Shaping a nanobody against a phage head-tail adapter protein

Our target is a phage head-tail adapter protein from Bacillota: MAKNNNGKIFVERETFEKNGRTFFSYFIKGVIRGKDVKVAVVPPDKGGYTVLDIVFGNEMSAELILKPYEIKDEATGRVIAGNSYAVQSVDEDGEIYECSVKPYRNSDKALLAMLVKRAA

Our starting binder is this nanobody: EVQLVESGGGVVQPGRSLRLSCAASGFTISDSIMHWVRQAPGKGLEWIGNIKKTGKLRYNPSLKSLVTISRDDSTNTLYLQMNSLRAEDTAIYYCARGVTGYSLFFYWGKGTLVTVSS

Predicted starting complex, target first:
């Protein structure tokens, strides 16, 4: 599995209030062409939200990692390869806390890929 | 078959204490990191804390003074003690088994409802 992109991208939690309630949002942050960029990301399920709550609620260090995949199209024999993304943290005892994430907006898929590419 | 069954929920008055239980079957509870997680009505999940295989405890810092997690290996049961309950502690409380490999997976119980009301 791919690990942190040399500290050039960051995984951060932001808090904000709406109607007297506190909400958390999670972002992948970096720089593209000299401009600060952030991409909102979400995990797929309650296990993923639990991982993120543990990591950021305990102020643990978090990294974005790439998880390569291959999909073979049985009809054509083509192999489609790519990466999915995960947030990972390792605690003081070596226990791994990891969950998949994806851009909150589909329109940000290309932007997240560009952030990751530039950090490699 | 892995099963987690929470119990001990109910209606309690503010300021009181309550102990929740989670009976585990299909695995030895001390072989996993066990978690408590809650979800208030209309809100996202909130992790409460965990107990590692070694018995080491970690708590959500915002709840640390109000909760205690323990484990009884002889009965294969996880516990959550909650003190000084407030209306905002009204939630469904879940125990969860964390299973690690290359990713962290959770097996969830069905939950037990705690309602804190006058």
């Amino acid at each position: 599995m791919a690990k942190n992109n040399n500290g050039k991208i960051f995984v951060e939690r932001e808090t904000f209030e709406k109607n007297g309630r506190t909400f958390f949002s999670y972002f992948i942050k970096g720089v593209i062409r000299g401009k600060d960029v952030k991409v909102a990301v979400v995990p797929p399920d309650k296990g993923g939200y639990t991982v993120l709550d543990i990591v950021f609620g305990n102020e643990m260090s978090a990294e974005l990692i790439l998880k390569p995949y291959e999909i073979k199209d049985e009809a054509t024999g083509r192999v489609i390869a790519g990466n999915s993304y995960a947030v990972q943290s390792v605690d003081e005892d070596g226990e791994i806390y990891e969950c998949s994430v994806k851009p909150y907006r589909n329109s940000d898929k290309a932007l997240l890929a560009m952030l990751v590419k530039r950090a490699a | 078959e892995v099963q987690l069954v929470e119990s001990g929920g109910g209606v309690v008055q503010p300021g009181r204490s309550l102990r929740l239980s989670c009976a585990a079957s299909g695995f030895t509870i001390s072989d996993s990191i066990m978690h408590w997680v809650r979800q208030a009505p209309g809100k996202g999940l909130e992790w409460i804390g965990n107990i590692k295989k070694t018995g080491k405890l970690r708590y959500n810092p915002s709840l640390k003074s109000l909760v205690t997690i323990s484990r009884d290996d002889s009965t294969n049961t996880l516990y959550l003690q909650m003190n000084s309950l407030r209306a905002e502690d009204t939630a469904i409380y879940y125990c969860a088994r964390g299973v690690t490999g290359y990713s962290l997976f959770f097996y969830w119980g069905k939950g037990t409802l705690v309602t804190v009301s006058s």

The site combines a helical stretch of the target, from Lys46 to Asn58, with an acidic turn at Asp91, Glu92 and Asp93 that leads into a strand carrying Glu95, Ile96, Tyr97 and Glu98. Numbering runs sequentially along each chain, with no antibody scheme. Every structure and change in binding here is computed, not measured. The baseline is always the best design so far.

We begin with p.Ile33Asn/p.Gly98His/p.Leu104Ser, which wins on predicted affinity against the starting design. In CDR1, Asn33 hydrogen-bonds to target Glu95, where isoleucine only packed. In CDR3, His98 rests against target Tyr97, where glycine had no lasting contact, and Ser104 turns a glancing touch on target Glu98 into packing and backbone hydrogen bonds. Polar partners plausibly suit this strand, though the credit is shared. All three mutations enter the baseline.

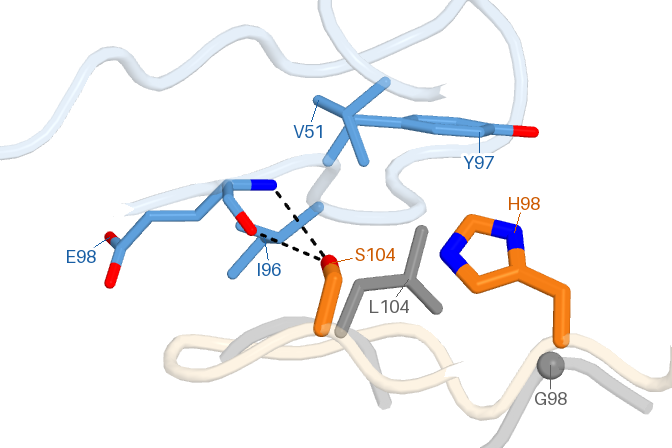
Here are p.Leu104Ser and p.Gly98His, with old side chains gray, new ones orange, and target Val51, Ile96, Tyr97 and Glu98 blue. Here and below, any dashes link polar atoms that lie close in one sampled model; the description keeps to bonds found in a majority of the models.

Checked in silico, p.Lys53Ser/p.Thr100Ser looks like an upgrade. Binder position 53 has no stable contact either way. Ser100, however, packs against target Glu95 and hydrogen-bonds to the backbone of Ile96, both of which threonine only grazed. Binder Asn33 and His35 also engage target Tyr97, although binder Gly101 loses a backbone bond. The smaller serine may let the loop settle closer. We carry both mutations forward.

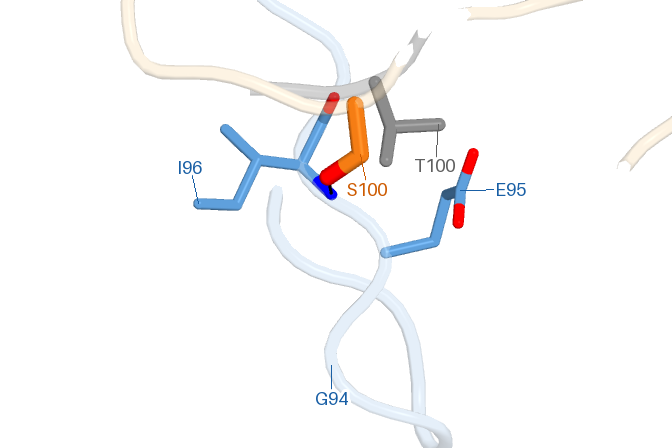
This is p.Thr100Ser beside target Gly94, Glu95 and Ile96.

For p.Gly101Ser/p.Tyr102Pro/p.Ser103Gly, the predicted strength of binding stays about level. All three positions disengage, including Tyr102, which lay against target Ile96 and made a backbone hydrogen bond to Lys67. Binder Ser104 gains packing on target Tyr97 and Glu98, perhaps compensating. The baseline stays.

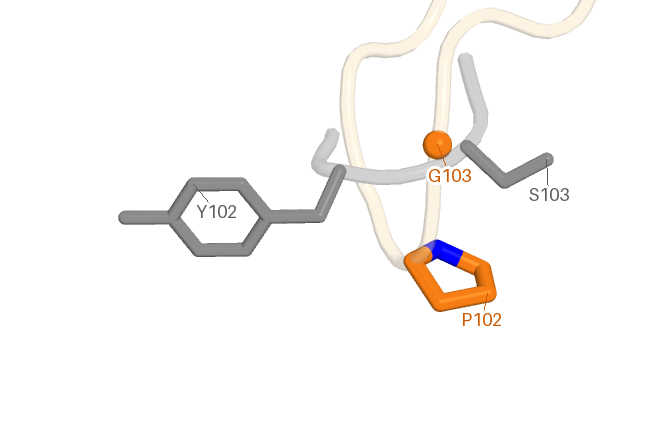
For p.Tyr102Pro and p.Ser103Gly, the old binder is laid onto the new pose, with no target residue near enough to draw.

The p.Gly101Ser/p.Tyr102Pro variant is modelled as about as good a binder as the baseline, and is not adopted. Again the contacts of binder Tyr102 vanish while Ser104 gains packing. This step differs from the previous one only in keeping Ser103, so that side chain seems to matter little here.

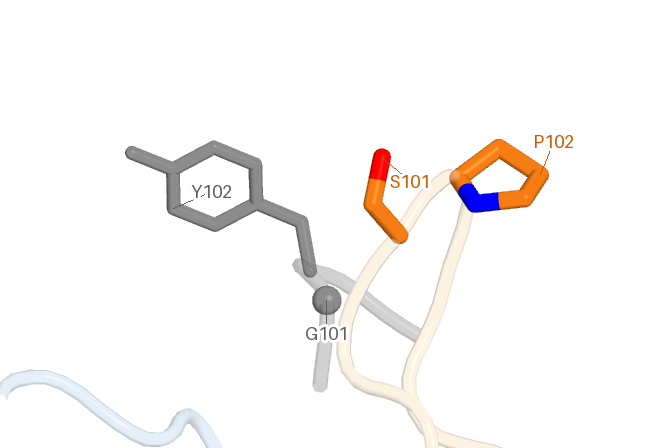
The old binder overlays the new pose at p.Tyr102Pro and p.Gly101Ser, with no target residue in range.

If p.His98Gly/p.Ser104Leu goes ahead, we expect the baseline to remain the better binder by far. These reversions remove the histidine that meets target Glu95 and Tyr97, and the serine that bonds to the backbone of target Glu98. The variant cannot be placed reliably on the target, so we have no new contacts to interpret.

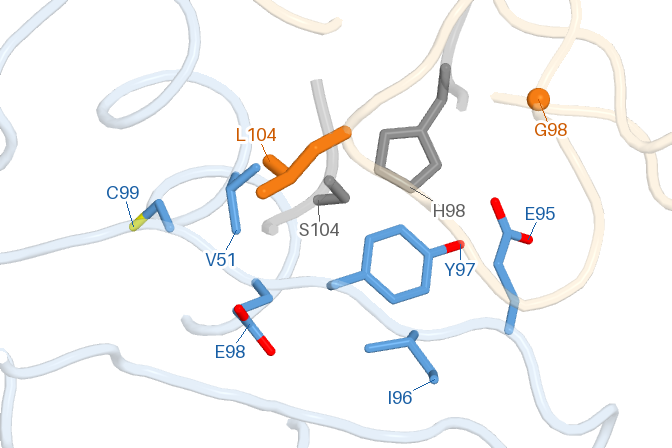
We see p.Ser104Leu and p.His98Gly with target Val51 and Glu95 through Cys99.

With p.Arg58Leu/p.Ser100Arg, predicted affinity decreases. Leucine cannot keep the salt bridge from binder Arg58 to target Glu92, and it only brushes target Asn58. Arg100 gives up the serine's packing on target Glu95 and its bond to the Ile96 backbone. Either loss could be responsible, and a positive charge near acids does not guarantee a salt bridge.

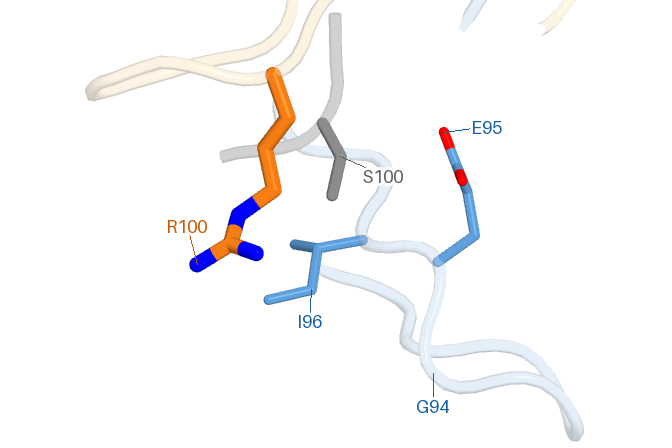
Target Gly94, Glu95 and Ile96 accompany p.Ser100Arg.

Against the baseline, p.Lys52Tyr/p.Lys56Tyr roughly ties on predicted affinity. Both CDR2 lysines surrender their salt bridges to the acidic turn. Tyr52 instead packs against target Asp91 and hydrogen-bonds to it, while Tyr56 makes little contact. Binder Ser103 also gains a hydrogen bond to target Lys67. These gains may offset the missing charges, but we keep the lysines.

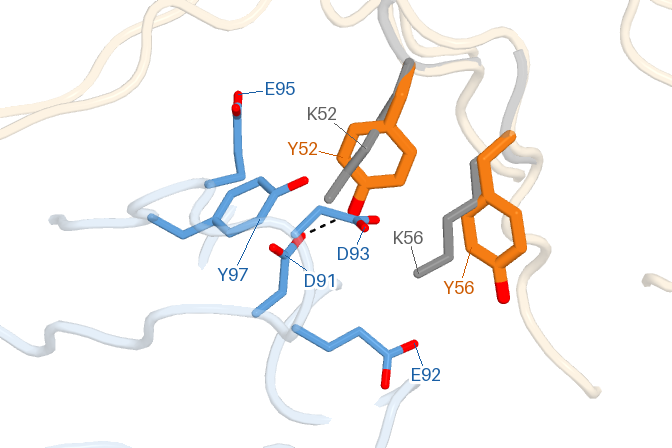
Here p.Lys52Tyr and p.Lys56Tyr appear with target Asp91, Glu92, Asp93, Glu95 and Tyr97.

In silico, p.Lys56Asn/p.Ser100His looks like a downgrade. Asn56 offers a hydrogen bond to target Asp93 in place of salt bridges to Glu92 and Asp93. His100 reaches target Ile96 and Glu98 but lacks the serine's bond to the backbone. Since the previous step tolerates losing binder Lys56, suspicion leans toward position 100.

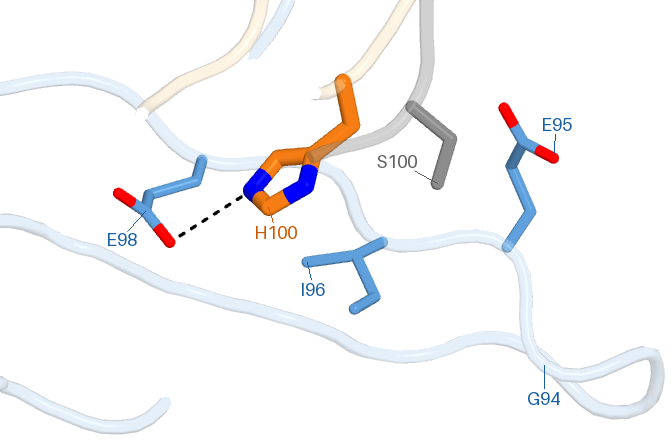
This view shows p.Ser100His with target Gly94, Glu95, Ile96 and Glu98.

For p.His98Gly/p.Ser103Gly, the computed strength of binding shrinks sharply. Gly98 keeps none of the histidine's contacts with target Glu95 and Tyr97, and binder His35, Ser100 and Tyr102 also lose packing on the strand. Binder Ser103 hardly touched the target, and its removal made little difference earlier, so losing the histidine is the likely cause.

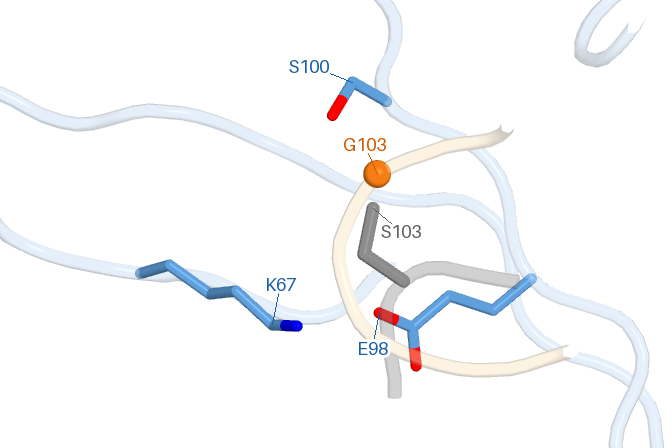
Here is p.Ser103Gly with the target's Lys67, Glu98 and Ser100.

The p.Ser100His/p.Ser104Tyr variant is predicted to be a worse binder than the baseline. His100 hydrogen-bonds to target Glu95 and Tyr104 leans on target Glu98, but the bonds both serines made to the strand's backbone disappear. The larger rings may hold the loop away from that backbone.

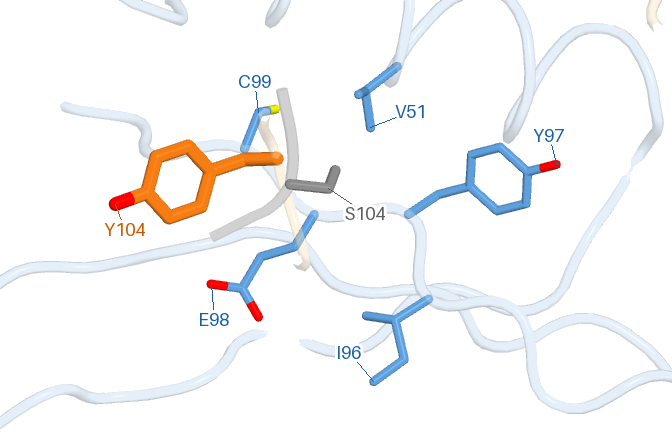
We see p.Ser104Tyr with target Val51 and Ile96 through Cys99.

If p.Asn50Ile/p.His98Lys/p.Ser100Arg goes ahead, the baseline is expected to bind far better. Binder position 50 skims target Tyr97 either way. Lys98 looks well connected, forming a salt bridge to target Glu95, bonding to the Ile96 backbone and touching Tyr97. Yet Arg100 scarcely engages, and binder Asn33 loses its hold on target Glu95 and Tyr97. A new salt bridge apparently cannot pay for a disrupted network.

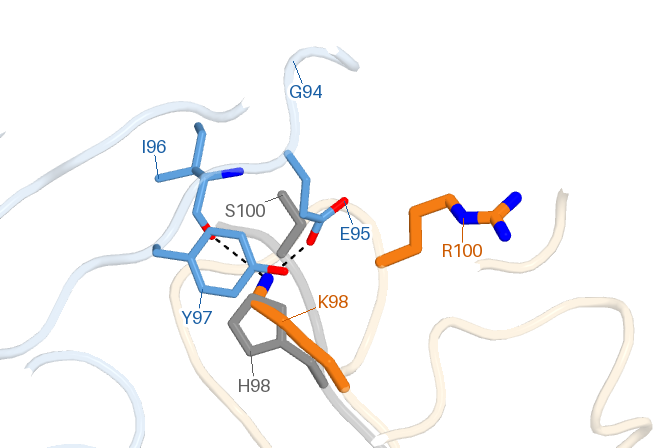
Target Gly94 through Tyr97 are drawn with p.His98Lys and p.Ser100Arg.

With p.Lys52Gly/p.His98Phe/p.Ser100Arg, modelled affinity falls steeply. Gly52 abandons the salt bridges to target Asp91 and Asp93. Phe98 preserves the histidine's packing, but its ring cannot hydrogen-bond to target Glu95, and binder Asn33 loses that partner too. Arg100 forms a salt bridge to the same glutamate while dropping the bond to the target backbone. We cannot separate these effects.

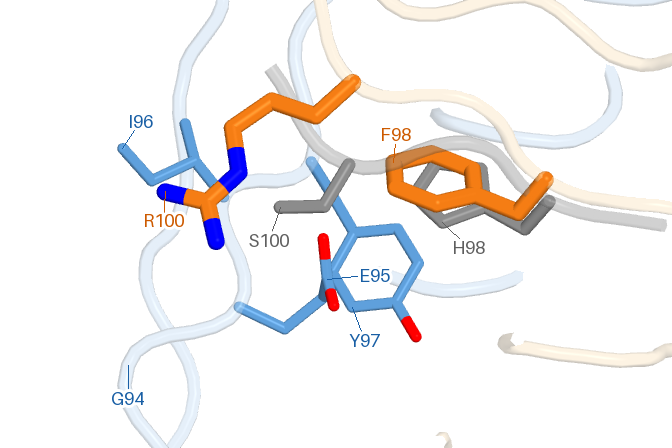
Here p.His98Phe and p.Ser100Arg appear beside target Gly94 through Tyr97.

Against the baseline, p.Asn33Lys/p.Lys56His/p.Arg58Tyr loses heavily on predicted affinity. Lys33 trades hydrogen bonds to target Glu95 and Tyr97 for a salt bridge to Glu95, and binder His98 loses contact with that glutamate, possibly through competition. Meanwhile His56 only grazes target Asp93 and Tyr58 rests on target Glu92, so neither retains a salt bridge to the turn.

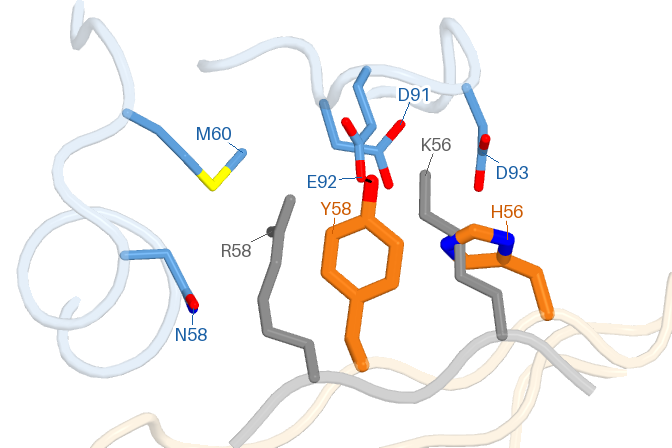
This view shows p.Arg58Tyr and p.Lys56His with target Asn58, Met60, Asp91, Glu92 and Asp93.

By computation, p.Asn33Val/p.Ser100Val/p.Ser104Asn looks like a downgrade. Valine has no polar side-chain group, and both valines lose the hydrogen bonds of their predecessors. Asn104 touches target Glu98 without pairing with its backbone, and binder His98 lets go of target Glu95. Packing alone seems a poor substitute for so much polar bonding.

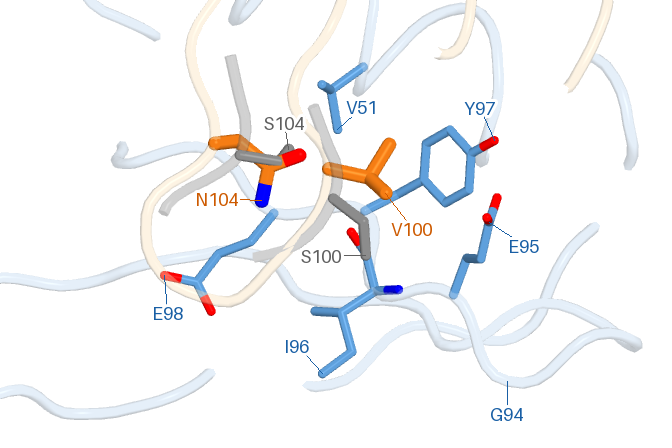
We see p.Ser104Asn and p.Ser100Val with target Val51 and Gly94 through Glu98.

For p.Tyr102Ile/p.Ser103Arg/p.Ser104Tyr, predicted binding persists at about the same strength. Ile102 and Arg103 find no lasting partner. Tyr104 lacks the serine's backbone bonds but lies against target Ile96 and Glu98, perhaps replacing the packing that binder Tyr102 supplied. So Ser104 is replaceable in at least this setting. The baseline is unchanged.

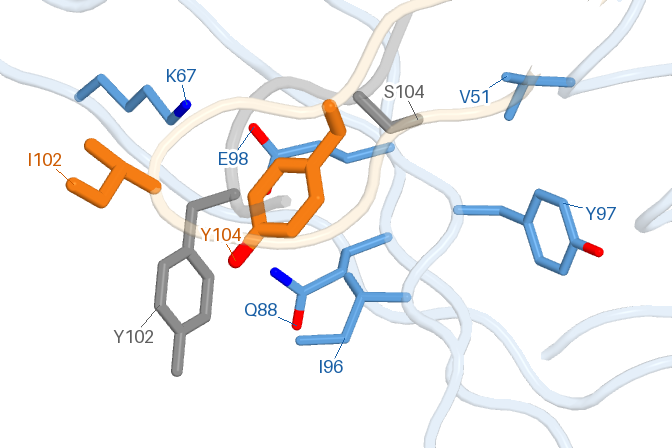
Here are p.Ser104Tyr and p.Tyr102Ile with target Val51, Lys67, Gln88 and Ile96 through Glu98.

The p.Gly101Asn/p.Tyr102Thr variant is computed to bind about as well as the baseline, which we retain. Neither new residue holds the target, so the tyrosine's contacts with target Lys67 and Ile96 go. Binder Ser100 exchanges its bond to the target backbone for packing, and added packing by binder Ser104 may again balance the losses.

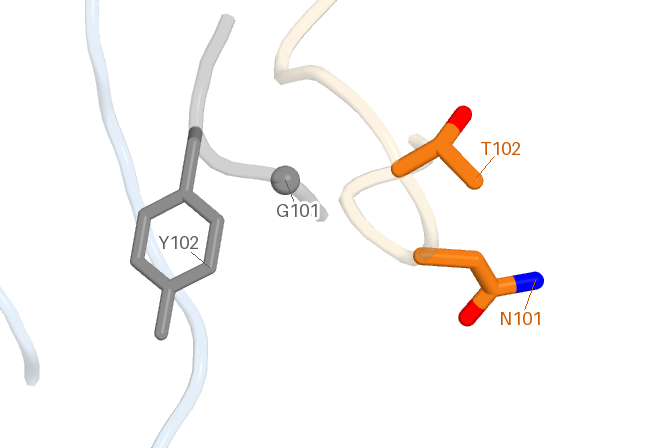
At p.Tyr102Thr and p.Gly101Asn, the old binder is superimposed on the new pose, with no target residue close enough to show.

If p.Asp31Asn/p.Gly101Ser/p.Tyr102Pro goes ahead, we expect the baseline to be roughly matched as a binder. Position 31 in CDR1 has no stable target contact before or after. CDR3 repeats its familiar exchange, losing the Tyr102 contacts while Ser104 settles against target Tyr97 and Glu98. None of these mutations is kept.

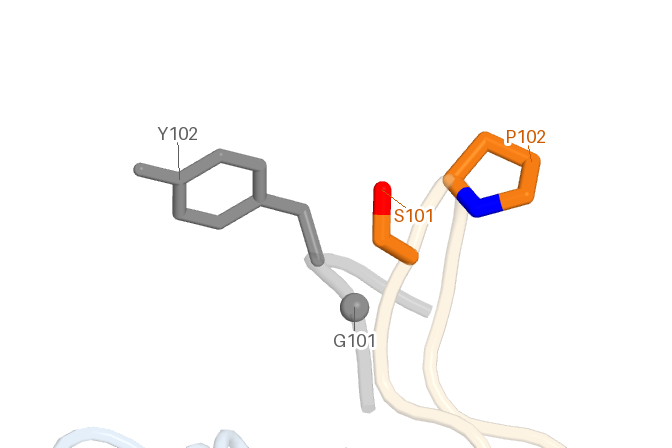
This overlay of the old binder on the new pose shows p.Tyr102Pro and p.Gly101Ser, with no target residue in range.

With p.His35Phe/p.Lys56Arg/p.Ser100Glu, predicted affinity drops greatly. The contacts do not explain this well. Phe35 still meets target Tyr97 and adds Ile54, Arg56 keeps the salt bridges, and Glu100 keeps the serine's contacts. Repulsion between binder Glu100 and target Glu95 is one possibility, but this step does not isolate it.

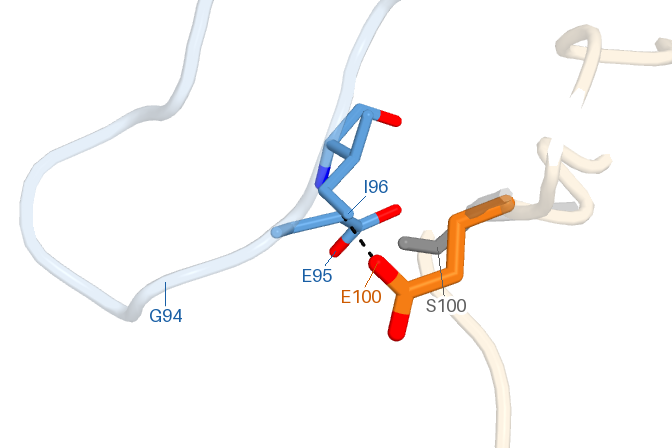
Target Gly94, Glu95 and Ile96 are shown with p.Ser100Glu.

Against the baseline, p.Asn33Leu/p.Gly101Asn/p.Tyr102Phe loses on predicted affinity. Leu33 touches target Glu95 but cannot make the asparagine's hydrogen bonds, and binder His98 loses its own bond to that glutamate. Asn101 brushes target Glu98, while Phe102 keeps the backbone bond to target Lys67 without the packing on Ile96. Given the tolerance of binder positions 101 and 102 elsewhere, Leu33 is the likelier cause.

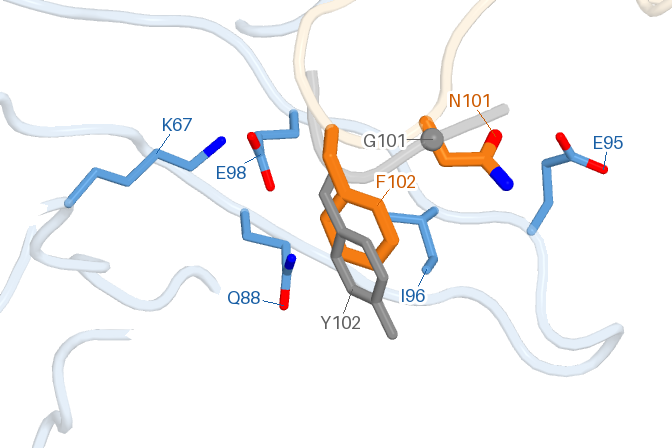
Here p.Tyr102Phe and p.Gly101Asn appear with target Lys67, Gln88, Glu95, Ile96 and Glu98.

The best design overall is therefore the baseline from the second step, carrying p.Ile33Asn/p.Lys53Ser/p.Gly98His/p.Thr100Ser/p.Leu104Ser. It is predicted to bind far better than the start, with a confidently modelled interface.

Its sequence is: EVQLVESGGGVVQPGRSLRLSCAASGFTISDSNMHWVRQAPGKGLEWIGNIKSTGKLRYNPSLKSLVTISRDDSTNTLYLQMNSLRAEDTAIYYCARHVSGYSSFFYWGKGTLVTVSS

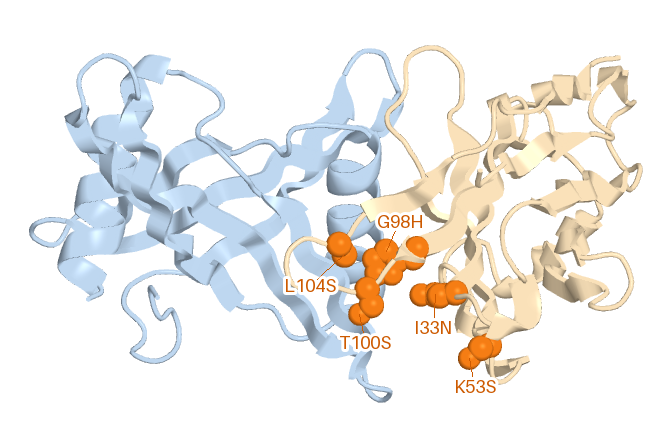
The whole complex shows the target in pale blue and the binder in pale orange, with side chains that differ from the start as orange spheres.

So what does this target want? Along its strand from Glu95 to Glu98, the predictions favor compact polar partners. On the binder, that means histidine at 98 to combine ring packing with a hydrogen bond, asparagine at 33 to bond to target Glu95 and Tyr97, and serines at 100 and 104 to reach the target backbone, although tyrosine at 104 passes in one combination. The evidence is strongest for His98, since every variant lacking it after its introduction fares far worse, always with other mutations alongside.

At the acidic turn, the predictions favor keeping binder Arg58, with lysines at 52 and 56 or a pair of tyrosines as an even exchange. The binder's Leu45, Trp47, Phe106 and Trp108 cover the helical stretch, though no step tests them, and positions 101 to 103 are forgiving. What the predictions advise against is replacing His98, putting a hydrophobic residue or lysine at 33, or placing a larger or charged residue at 100, even when doing so buys a salt bridge to target Glu95.